# Fitting a nanobody to a ketosteroid isomerase-like protein

How does a binder grip a surface that water already suits so well? This site on a ketosteroid isomerase-like protein from Mucilaginibacter is largely helical and rich in lysine, glutamate and other polar residues. Covering such groups costs hydration, which a partner must repay through packing, hydrogen bonds or charge pairing.

Target sequence: MTNKEIIAQVIEAFDNSDGATITSHMTDDVEWHMLGDQVYSGIETVKKFFNDNQDMKVTSSLKNHIIADGDTIVVNGEITCTISNGDLCNMYYCDIYELENFRIKKLTSYIVDKKG

Starting nanobody: DVQLVESGGGLVQAGGSLRLSCAASGFTFSDDSMYWGRQAPGKGREWVSGISDDGGNTAYASSVKGRFTISRDNAKNTLYLQMNNLKPEDTALYYCVKFVFEYTGGDLPTVKETYWGQGTQVTVSS

In silico complex, binder last:
């Protein structure tokens, strides 16, 4: 069991829109920094985010680069999702995972809308 | 044909203890990390705990750390979860889990396949 294997499970959970699995891998004091938008501080706030966005479903995910060094894992790529009203989201992303004792302590997300 | 068979669930009062077992067959148990997951009524599945192939590394979800202990007996192909000081929020179907990872030249593996047991029900009354 390695940090790489833990993050592989979390990435699959993101691709499946599985907020319960994602949050079970986070510390109680986790911070999710969606840069240019907001910071979600604490596990209950992150859980609320997934609960409020249950209608967002990933339909396509491409991982362009994956880099792992110790307790830091970086994944960048492209994602398509749908919302319940039929709208699509198309984004480039870069996610930086920082782990403590095999759990996510901090997630930093750079998200760039392709609609531009 | 991978098989994972959980046992040891039941009804227990808050503050009580249970020990879950998972009998594994159809693969080399001692080569794999093993995990416990659970699914509470009306909720998604969540990760509970993991243990490395040799038992040297363990990890726990924050909600169970300090109360639950994962262990394994590689000679018996059996995974265990000792659950102490049980709370009503621990009520769930508990699953033994094995992942198959694929290493395709990147720094990170991907999950190729996931095997779940049938689960054993734990019900904690107040």
């Amino acid at each position: 069991m390695t940090n790489k294997e833990i993050i592989a499970q979390v990435i699959e959970a993101f691709d499946n829109s599985d907020g319960a699995t994602i949050t079970s891998h986070m510390t109680d004091d986790v911070e999710w920094h969606m840069l240019g938008d907001q910071v979600y501080s604490g596990i209950e706030t992150v859980k609320k985010f997934f609960n409020d966005n249950q209608d967002m479903k990933v339909t396509s995910s491409l991982k362009n680069h994956i880099i792992a060094d110790g307790d830091t894992i970086v994944v960048n790529g492209e994602i398509t999702c749908t919302i319940s009203n039929g709208d699509l989201c198309n984004m480039y992303y870069c996610d930086i995972y920082e782990l403590e004792n095999f759990r996510i302590k901090k997630l930093t997300s750079y998200i760039v809308d392709k609609k531009g | 044909d991978v098989q994972l068979v959980e046992s040891g669930g039941g009804l227990v009062q808050a503050g009580g203890s249970l020990r879950l077992s998972c009998a594994a067959s159809g693969f080399t148990f001692s080569d794999d990390s093993m995990y416990w997951g659970r699914q509470a009524p009306g909720k998604g599945r969540e990760w509970v705990s993991g243990i490395s192939d040799d038992g040297g590394n363990t990890a726990y979800a924050s909600s169970v750390k300090g109360r639950f202990t994962i262990s394994r007996d590689n000679a018996k192909n059996t995974l265990y979860l000792q659950m102490n000081n049980l709370k009503p929020e621990d009520t769930a179907l508990y699953y033994c889990v094995k992942f198959v990872f694929e290493y395709t030249g990147g720094d990170l593996p991907t999950v190729k396949e996931t095997y779940w047991g049938q689960g054993t029900q734990v019900t904690v009354s107040s």

Every structure and outcome here is computed, and none is measured. Numbering runs sequentially along each chain, without an antibody scheme. Each step edits the current lead, the best nanobody so far.

## Step 1: Phe101 to Lys

What does Phe101 to Lys, in CDR3, do to complex formation? It is predicted to disfavour it strongly. The ring lies against the target's Glu5, Ala8 and Gln9, and with lysine no reliable complex emerges. A possible charge pair with that glutamate apparently cannot replace a broad nonpolar face.

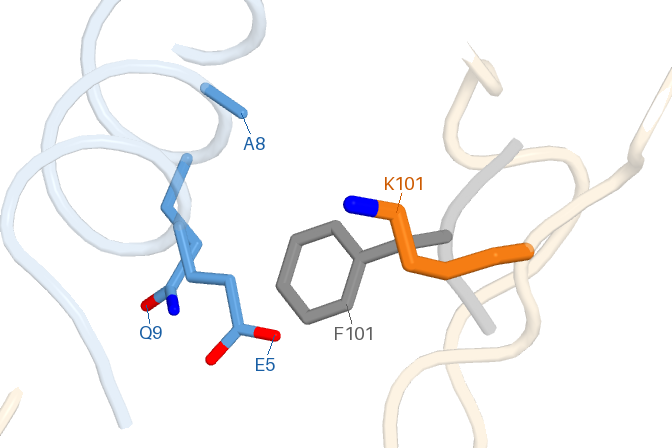
Phe101 to Lys, with the old side chain gray, the new one orange, and target Glu5, Ala8 and Gln9 blue. Dashes in these pictures mark polar contacts in a single prediction; some don't hold up in repeat predictions, and the text doesn't count them.

## Step 2: Asp107 to Asn

Is Asp107 to Asn, in CDR3, an upgrade or a downgrade? A large predicted downgrade. Aspartate's backbone hydrogen-bonds to target Lys4, while the variant has no dependable placement. Asparagine offers the same backbone, so the lost negative charge may be what matters.

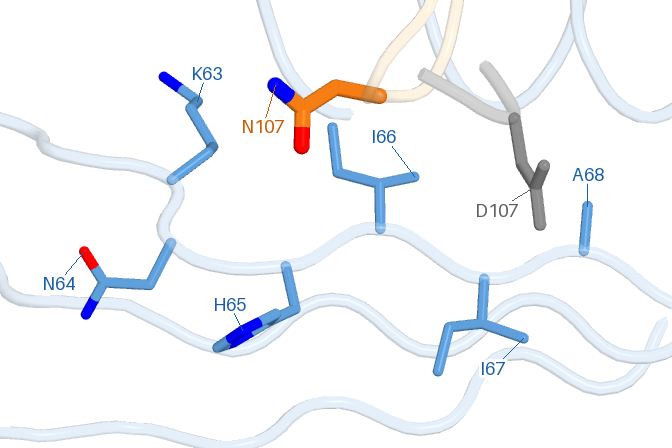
Asp107 to Asn, overlaid on the earlier pose, with target Lys63 through Ala68.

## Step 3: Phe101 to Val

How does Phe101 to Val compare with the current lead? It probably underperforms badly. No convincing pose remains, which suggests that being nonpolar is insufficient: valine may be too short to cover target Glu5, Ala8 and Gln9 as the ring does.

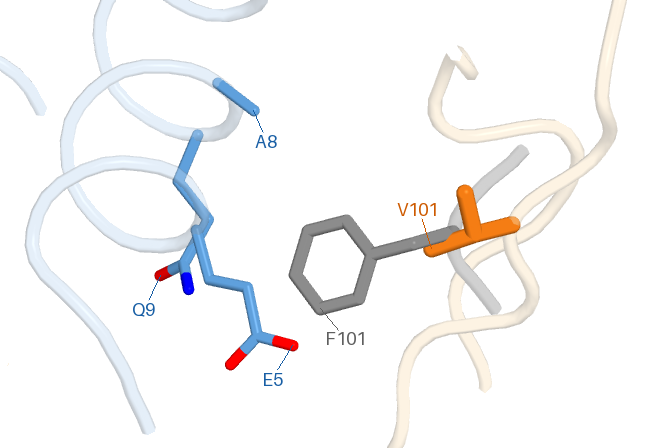
Phe101 to Val, with target Glu5, Ala8 and Gln9.

## Step 4: Ser33 to Trp

Does Ser33 to Trp, in CDR1, reduce affinity? Yes, predicted affinity falls sharply. Serine sits against target Met1 and hydrogen-bonds to its backbone. Tryptophan leaves the docking uncertain, plausibly because it sacrifices that bond and crowds the target's N-terminus.

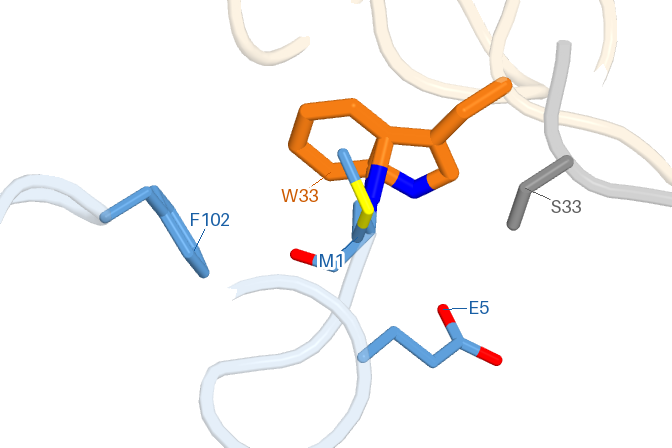
Ser33 to Trp, with target Met1, Glu5 and Phe102.

## Step 5: Val111 to Ile

Should we expect Val111 to Ile, in CDR3, to improve the binder? Yes, improvement is expected, and this becomes the current lead. Valine contacts target Ala8, Gln9 and Glu12, and isoleucine keeps the latter two.

Elsewhere, binder Ser52 meets target Met1, binder Arg45 loses a backbone-to-backbone bond with target Thr21, and binder Phe101 loses contact with target Ala8 and Gln9. The extra carbon may cover the helix better, but these contacts do not clearly explain the gain.

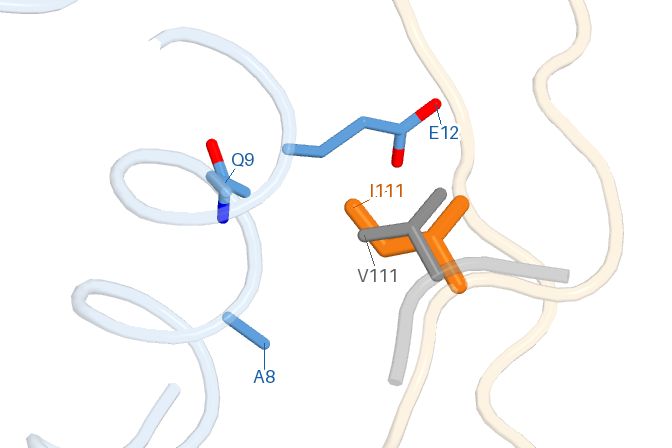
Val111 to Ile, with target Ala8, Gln9 and Glu12.

## Step 6: Gly50 to Asp

True or false: Gly50 to Asp, in CDR2, favours binding? False; modelled binding is far worse. Glycine only grazes target Met1, and the aspartate variant cannot be placed with confidence. There may be neither room nor a partner for a carboxylate here.

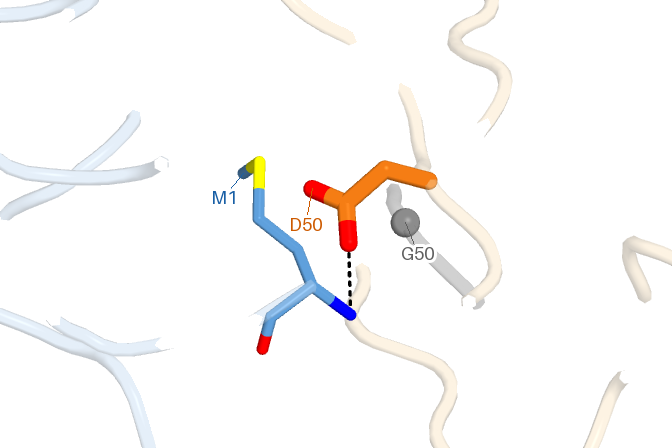
Gly50 to Asp, with target Met1.

## Step 7: Leu108 to Phe

What does Leu108 to Phe, in CDR3, do to complex formation? It is predicted to favour it, and the edit is carried forward. Leucine rests on target Lys4, Ile7, Ile66 and Ile73. Phenylalanine keeps these and adds target Ala8 and Ile11. This isoleucine-rich patch seems to reward a larger hydrophobic side chain, which can shield more of it from water.

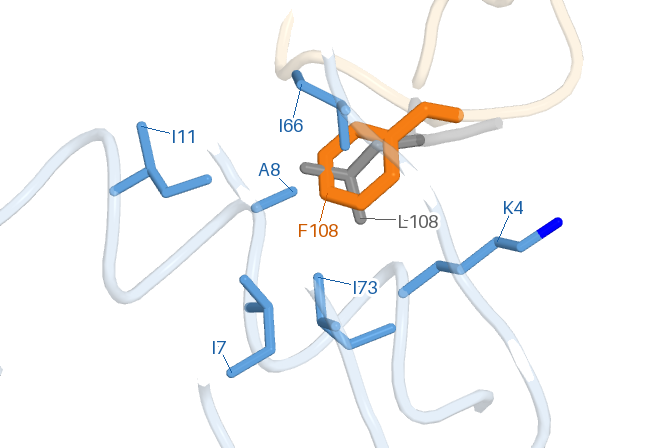
Leu108 to Phe, with target Lys4, Ile7, Ala8, Ile11, Ile66 and Ile73.

## Step 8: Phe99 to Gln

Is Phe99 to Gln, in CDR3, an upgrade or a downgrade? A predicted downgrade. Both side chains lean on target Gln9, and glutamine even adds a hydrogen bond to it. But an amide gives up bonds to water to make such a contact, so the net return probably falls short of the ring's packing.

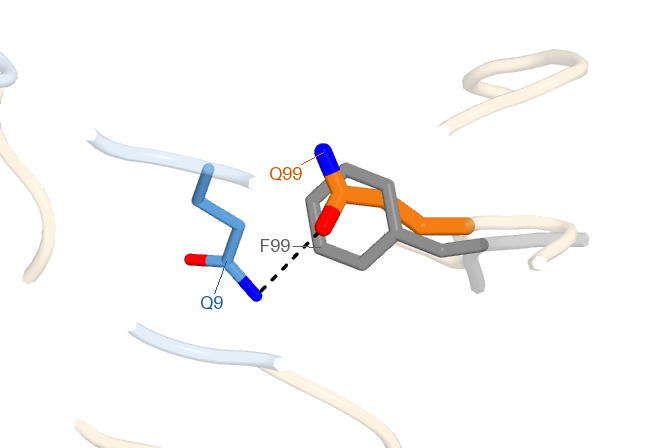
Phe99 to Gln, with target Gln9.

## Step 9: Ser52 to Val

How does Ser52 to Val, in CDR2, fare against the current lead? It probably underperforms. Valine turns a faint touch on target Met1 into fuller packing, but binder Tyr35 loses both its hydrogen bond and its packing with target Gln9. The local gain seems to cost a more useful interaction.

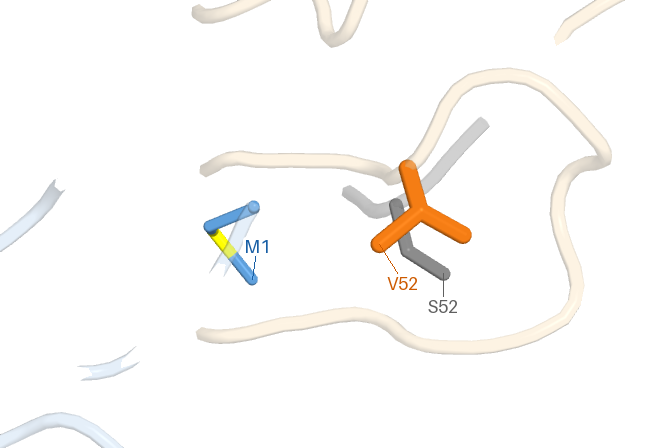
Ser52 to Val, with target Met1.

## Step 10: Ser52 to Phe

Does Ser52 to Phe reduce affinity? Yes, the computed drop is large. The ring presses on target Met1, which serine only brushes, so the contacts alone do not explain the decline. Bulk may simply fit poorly here.

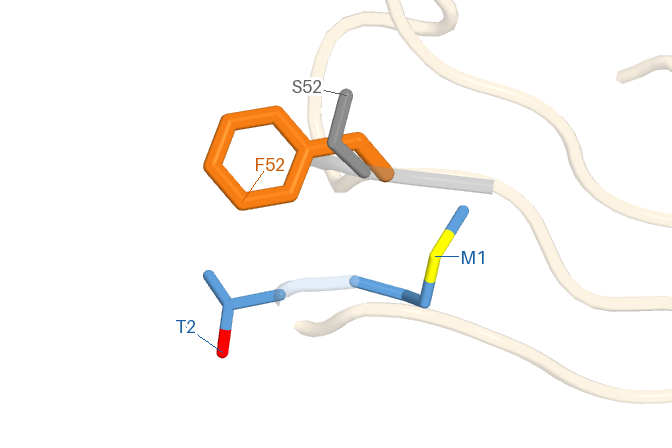
Ser52 to Phe, with target Met1 and Thr2.

## Step 11: Asn57 to Thr

If we introduce Asn57 to Thr, in CDR2, should the binder improve? Yes, a gain is expected, and the edit joins the current lead. Threonine keeps asparagine's contact with target Phe102 and adds target Met1. Its methyl group plausibly suits these nonpolar neighbours.

CDR3 contacts change too: binder Phe108 trades target Lys4, Ile7 and Ala8 for Lys63, while binder Pro109 gains target Ala8. The benefit may therefore not be purely local.

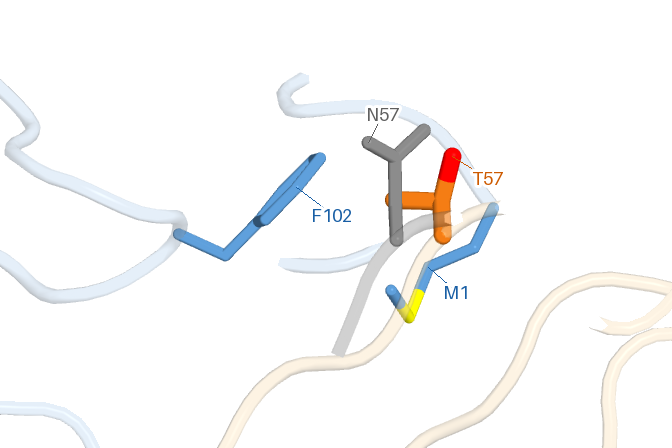
Asn57 to Thr, with target Met1 and Phe102.

## Step 12: Phe99 to Val

True or false: Phe99 to Val favours binding? False; it is predicted to disfavour binding heavily. The ring's contact with target Gln9 gives way to an unresolved complex. A short, branched side chain presumably lacks the reach and flat surface used here.

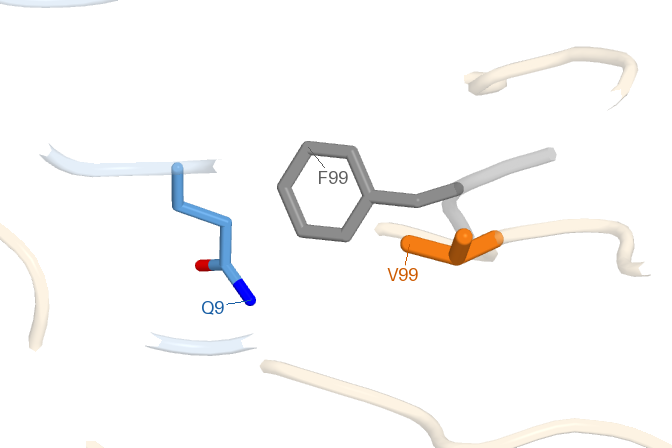
Phe99 to Val, with target Gln9.

## Step 13: Gly106 to Asp

What does Gly106 to Asp, in CDR3, do to complex formation? It is predicted to leave it about the same, so glycine stays. Glycine has no consistent target contact, aspartate merely skims target Lys4, and binder Thr57 loses target Met1. A charge at the rim probably stays too hydrated to contribute much.

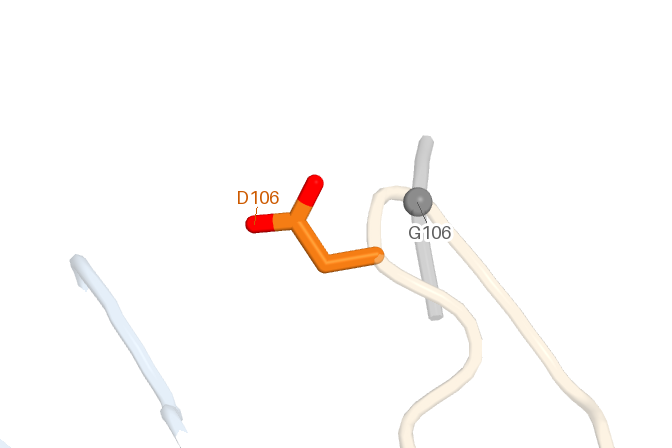
Gly106 to Asp, with no target residue near enough to draw.

## Step 14: Ser52 to Phe

With binder Thr57 in place, is Ser52 to Phe an upgrade or a downgrade? Again a large predicted downgrade. Serine lightly touches target Met1, and this time the phenylalanine variant finds no trustworthy pose, reinforcing the inference that space is limited.

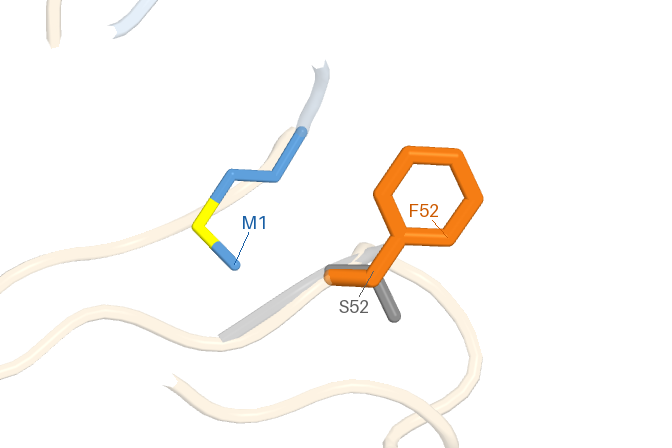
Ser52 to Phe, with target Met1.

## Step 15: Phe101 to Lys

How does Phe101 to Lys compare with the current lead now? It probably falls far behind. The ring covers target Glu5 and Ala8, and lysine again yields no credible docking. The gains elsewhere do not appear to make this ring dispensable.

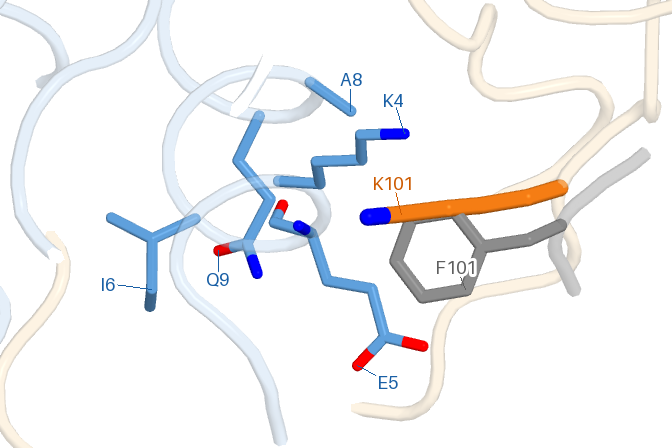
Phe101 to Lys, with target Lys4, Glu5, Ile6, Ala8 and Gln9.

## Step 16: Phe99 to Met

Does Phe99 to Met reduce affinity? Yes, a steep loss is predicted. Phenylalanine lies on target Gln9, whereas methionine leaves the binder's position unsettled. Since methionine is both long and nonpolar, the ring's rigid, flat shape seems to matter.

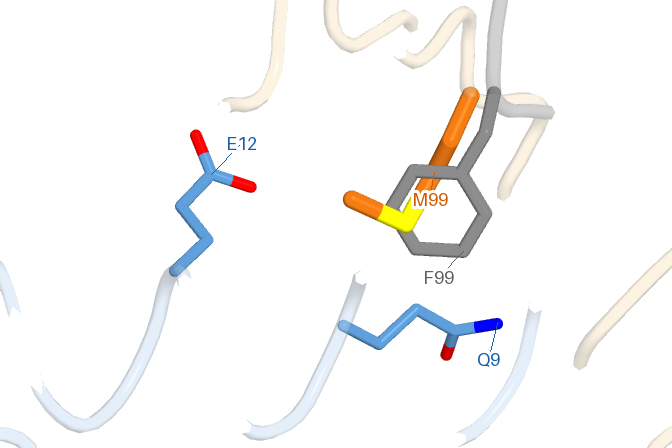
Phe99 to Met, with target Gln9 and Glu12.

## Step 17: Ser52 to Val

Should Ser52 to Val improve a binder that now carries Thr57? No, expect a severe decline. Serine's slight contact with target Met1 disappears, valine finds no lasting partner, and the nanobody shifts on the target. Binder Tyr35 loses its bond and packing with target Gln9, and binder Thr57 leaves target Met1. Even modest branching here seems to disturb the surrounding fit.

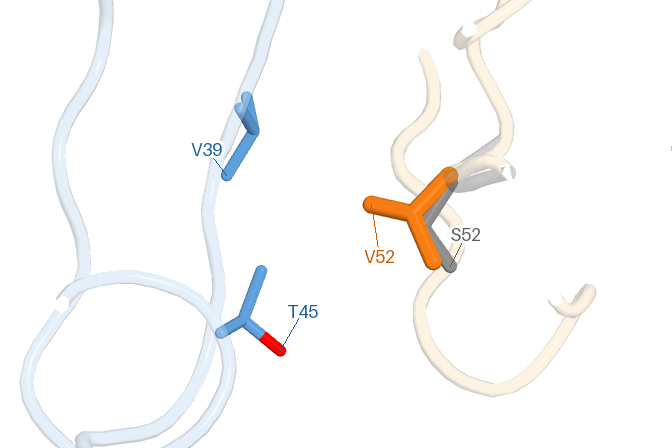
Ser52 to Val, with the old binder overlaid on the new pose beside target Val39 and Thr45.

## What this target wants

The best design carries Val111 to Ile, Leu108 to Phe and Asn57 to Thr. It is predicted to be far better than the start, with a confidently modelled interface.

Final nanobody: DVQLVESGGGLVQAGGSLRLSCAASGFTFSDDSMYWGRQAPGKGREWVSGISDDGGTTAYASSVKGRFTISRDNAKNTLYLQMNNLKPEDTALYYCVKFVFEYTGGDFPTIKETYWGQGTQVTVSS

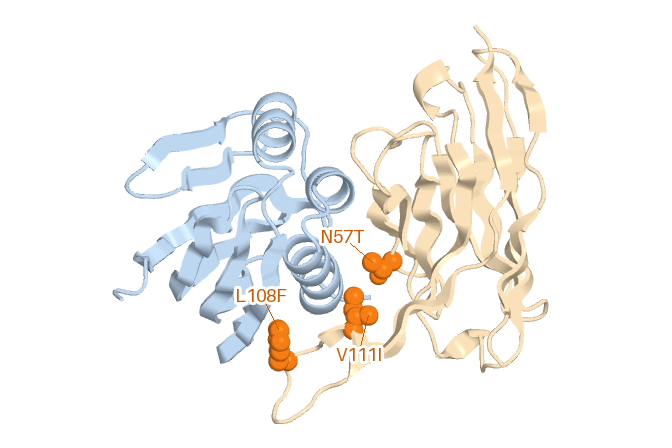
The final complex, with the target pale blue, the binder pale orange and the changed side chains as orange spheres.

In CDR3, the predictions favour nonpolar coverage, even over polar target residues. Binder Phe99 rests on target Gln9, binder Phe101 on target Glu5 and Ala8, and binder Ile111 on target Gln9 and Glu12. Binder Phe108 ends up against target Lys63 and Ile66. They also favour an acid at binder position 107, which forms a salt bridge with target Lys4 in the final model.

Around target Met1 and Phe102, they favour compact binder residues: Ser33, Gly50, Ser52 and Thr57. Binder Tyr35 spans target Met1 and Gln9, while framework Arg45, Trp47 and Ser62 engage target Asp18, Ser24 and Arg103 respectively, though no edit tests these positions.

The predictions argue against replacing the binder's rings at 99 and 101, neutralising 107, enlarging 33 or 52, or putting an acid at 50. They favour modest increases in nonpolar surface at 57, 108 and 111, where the binder already meets the target.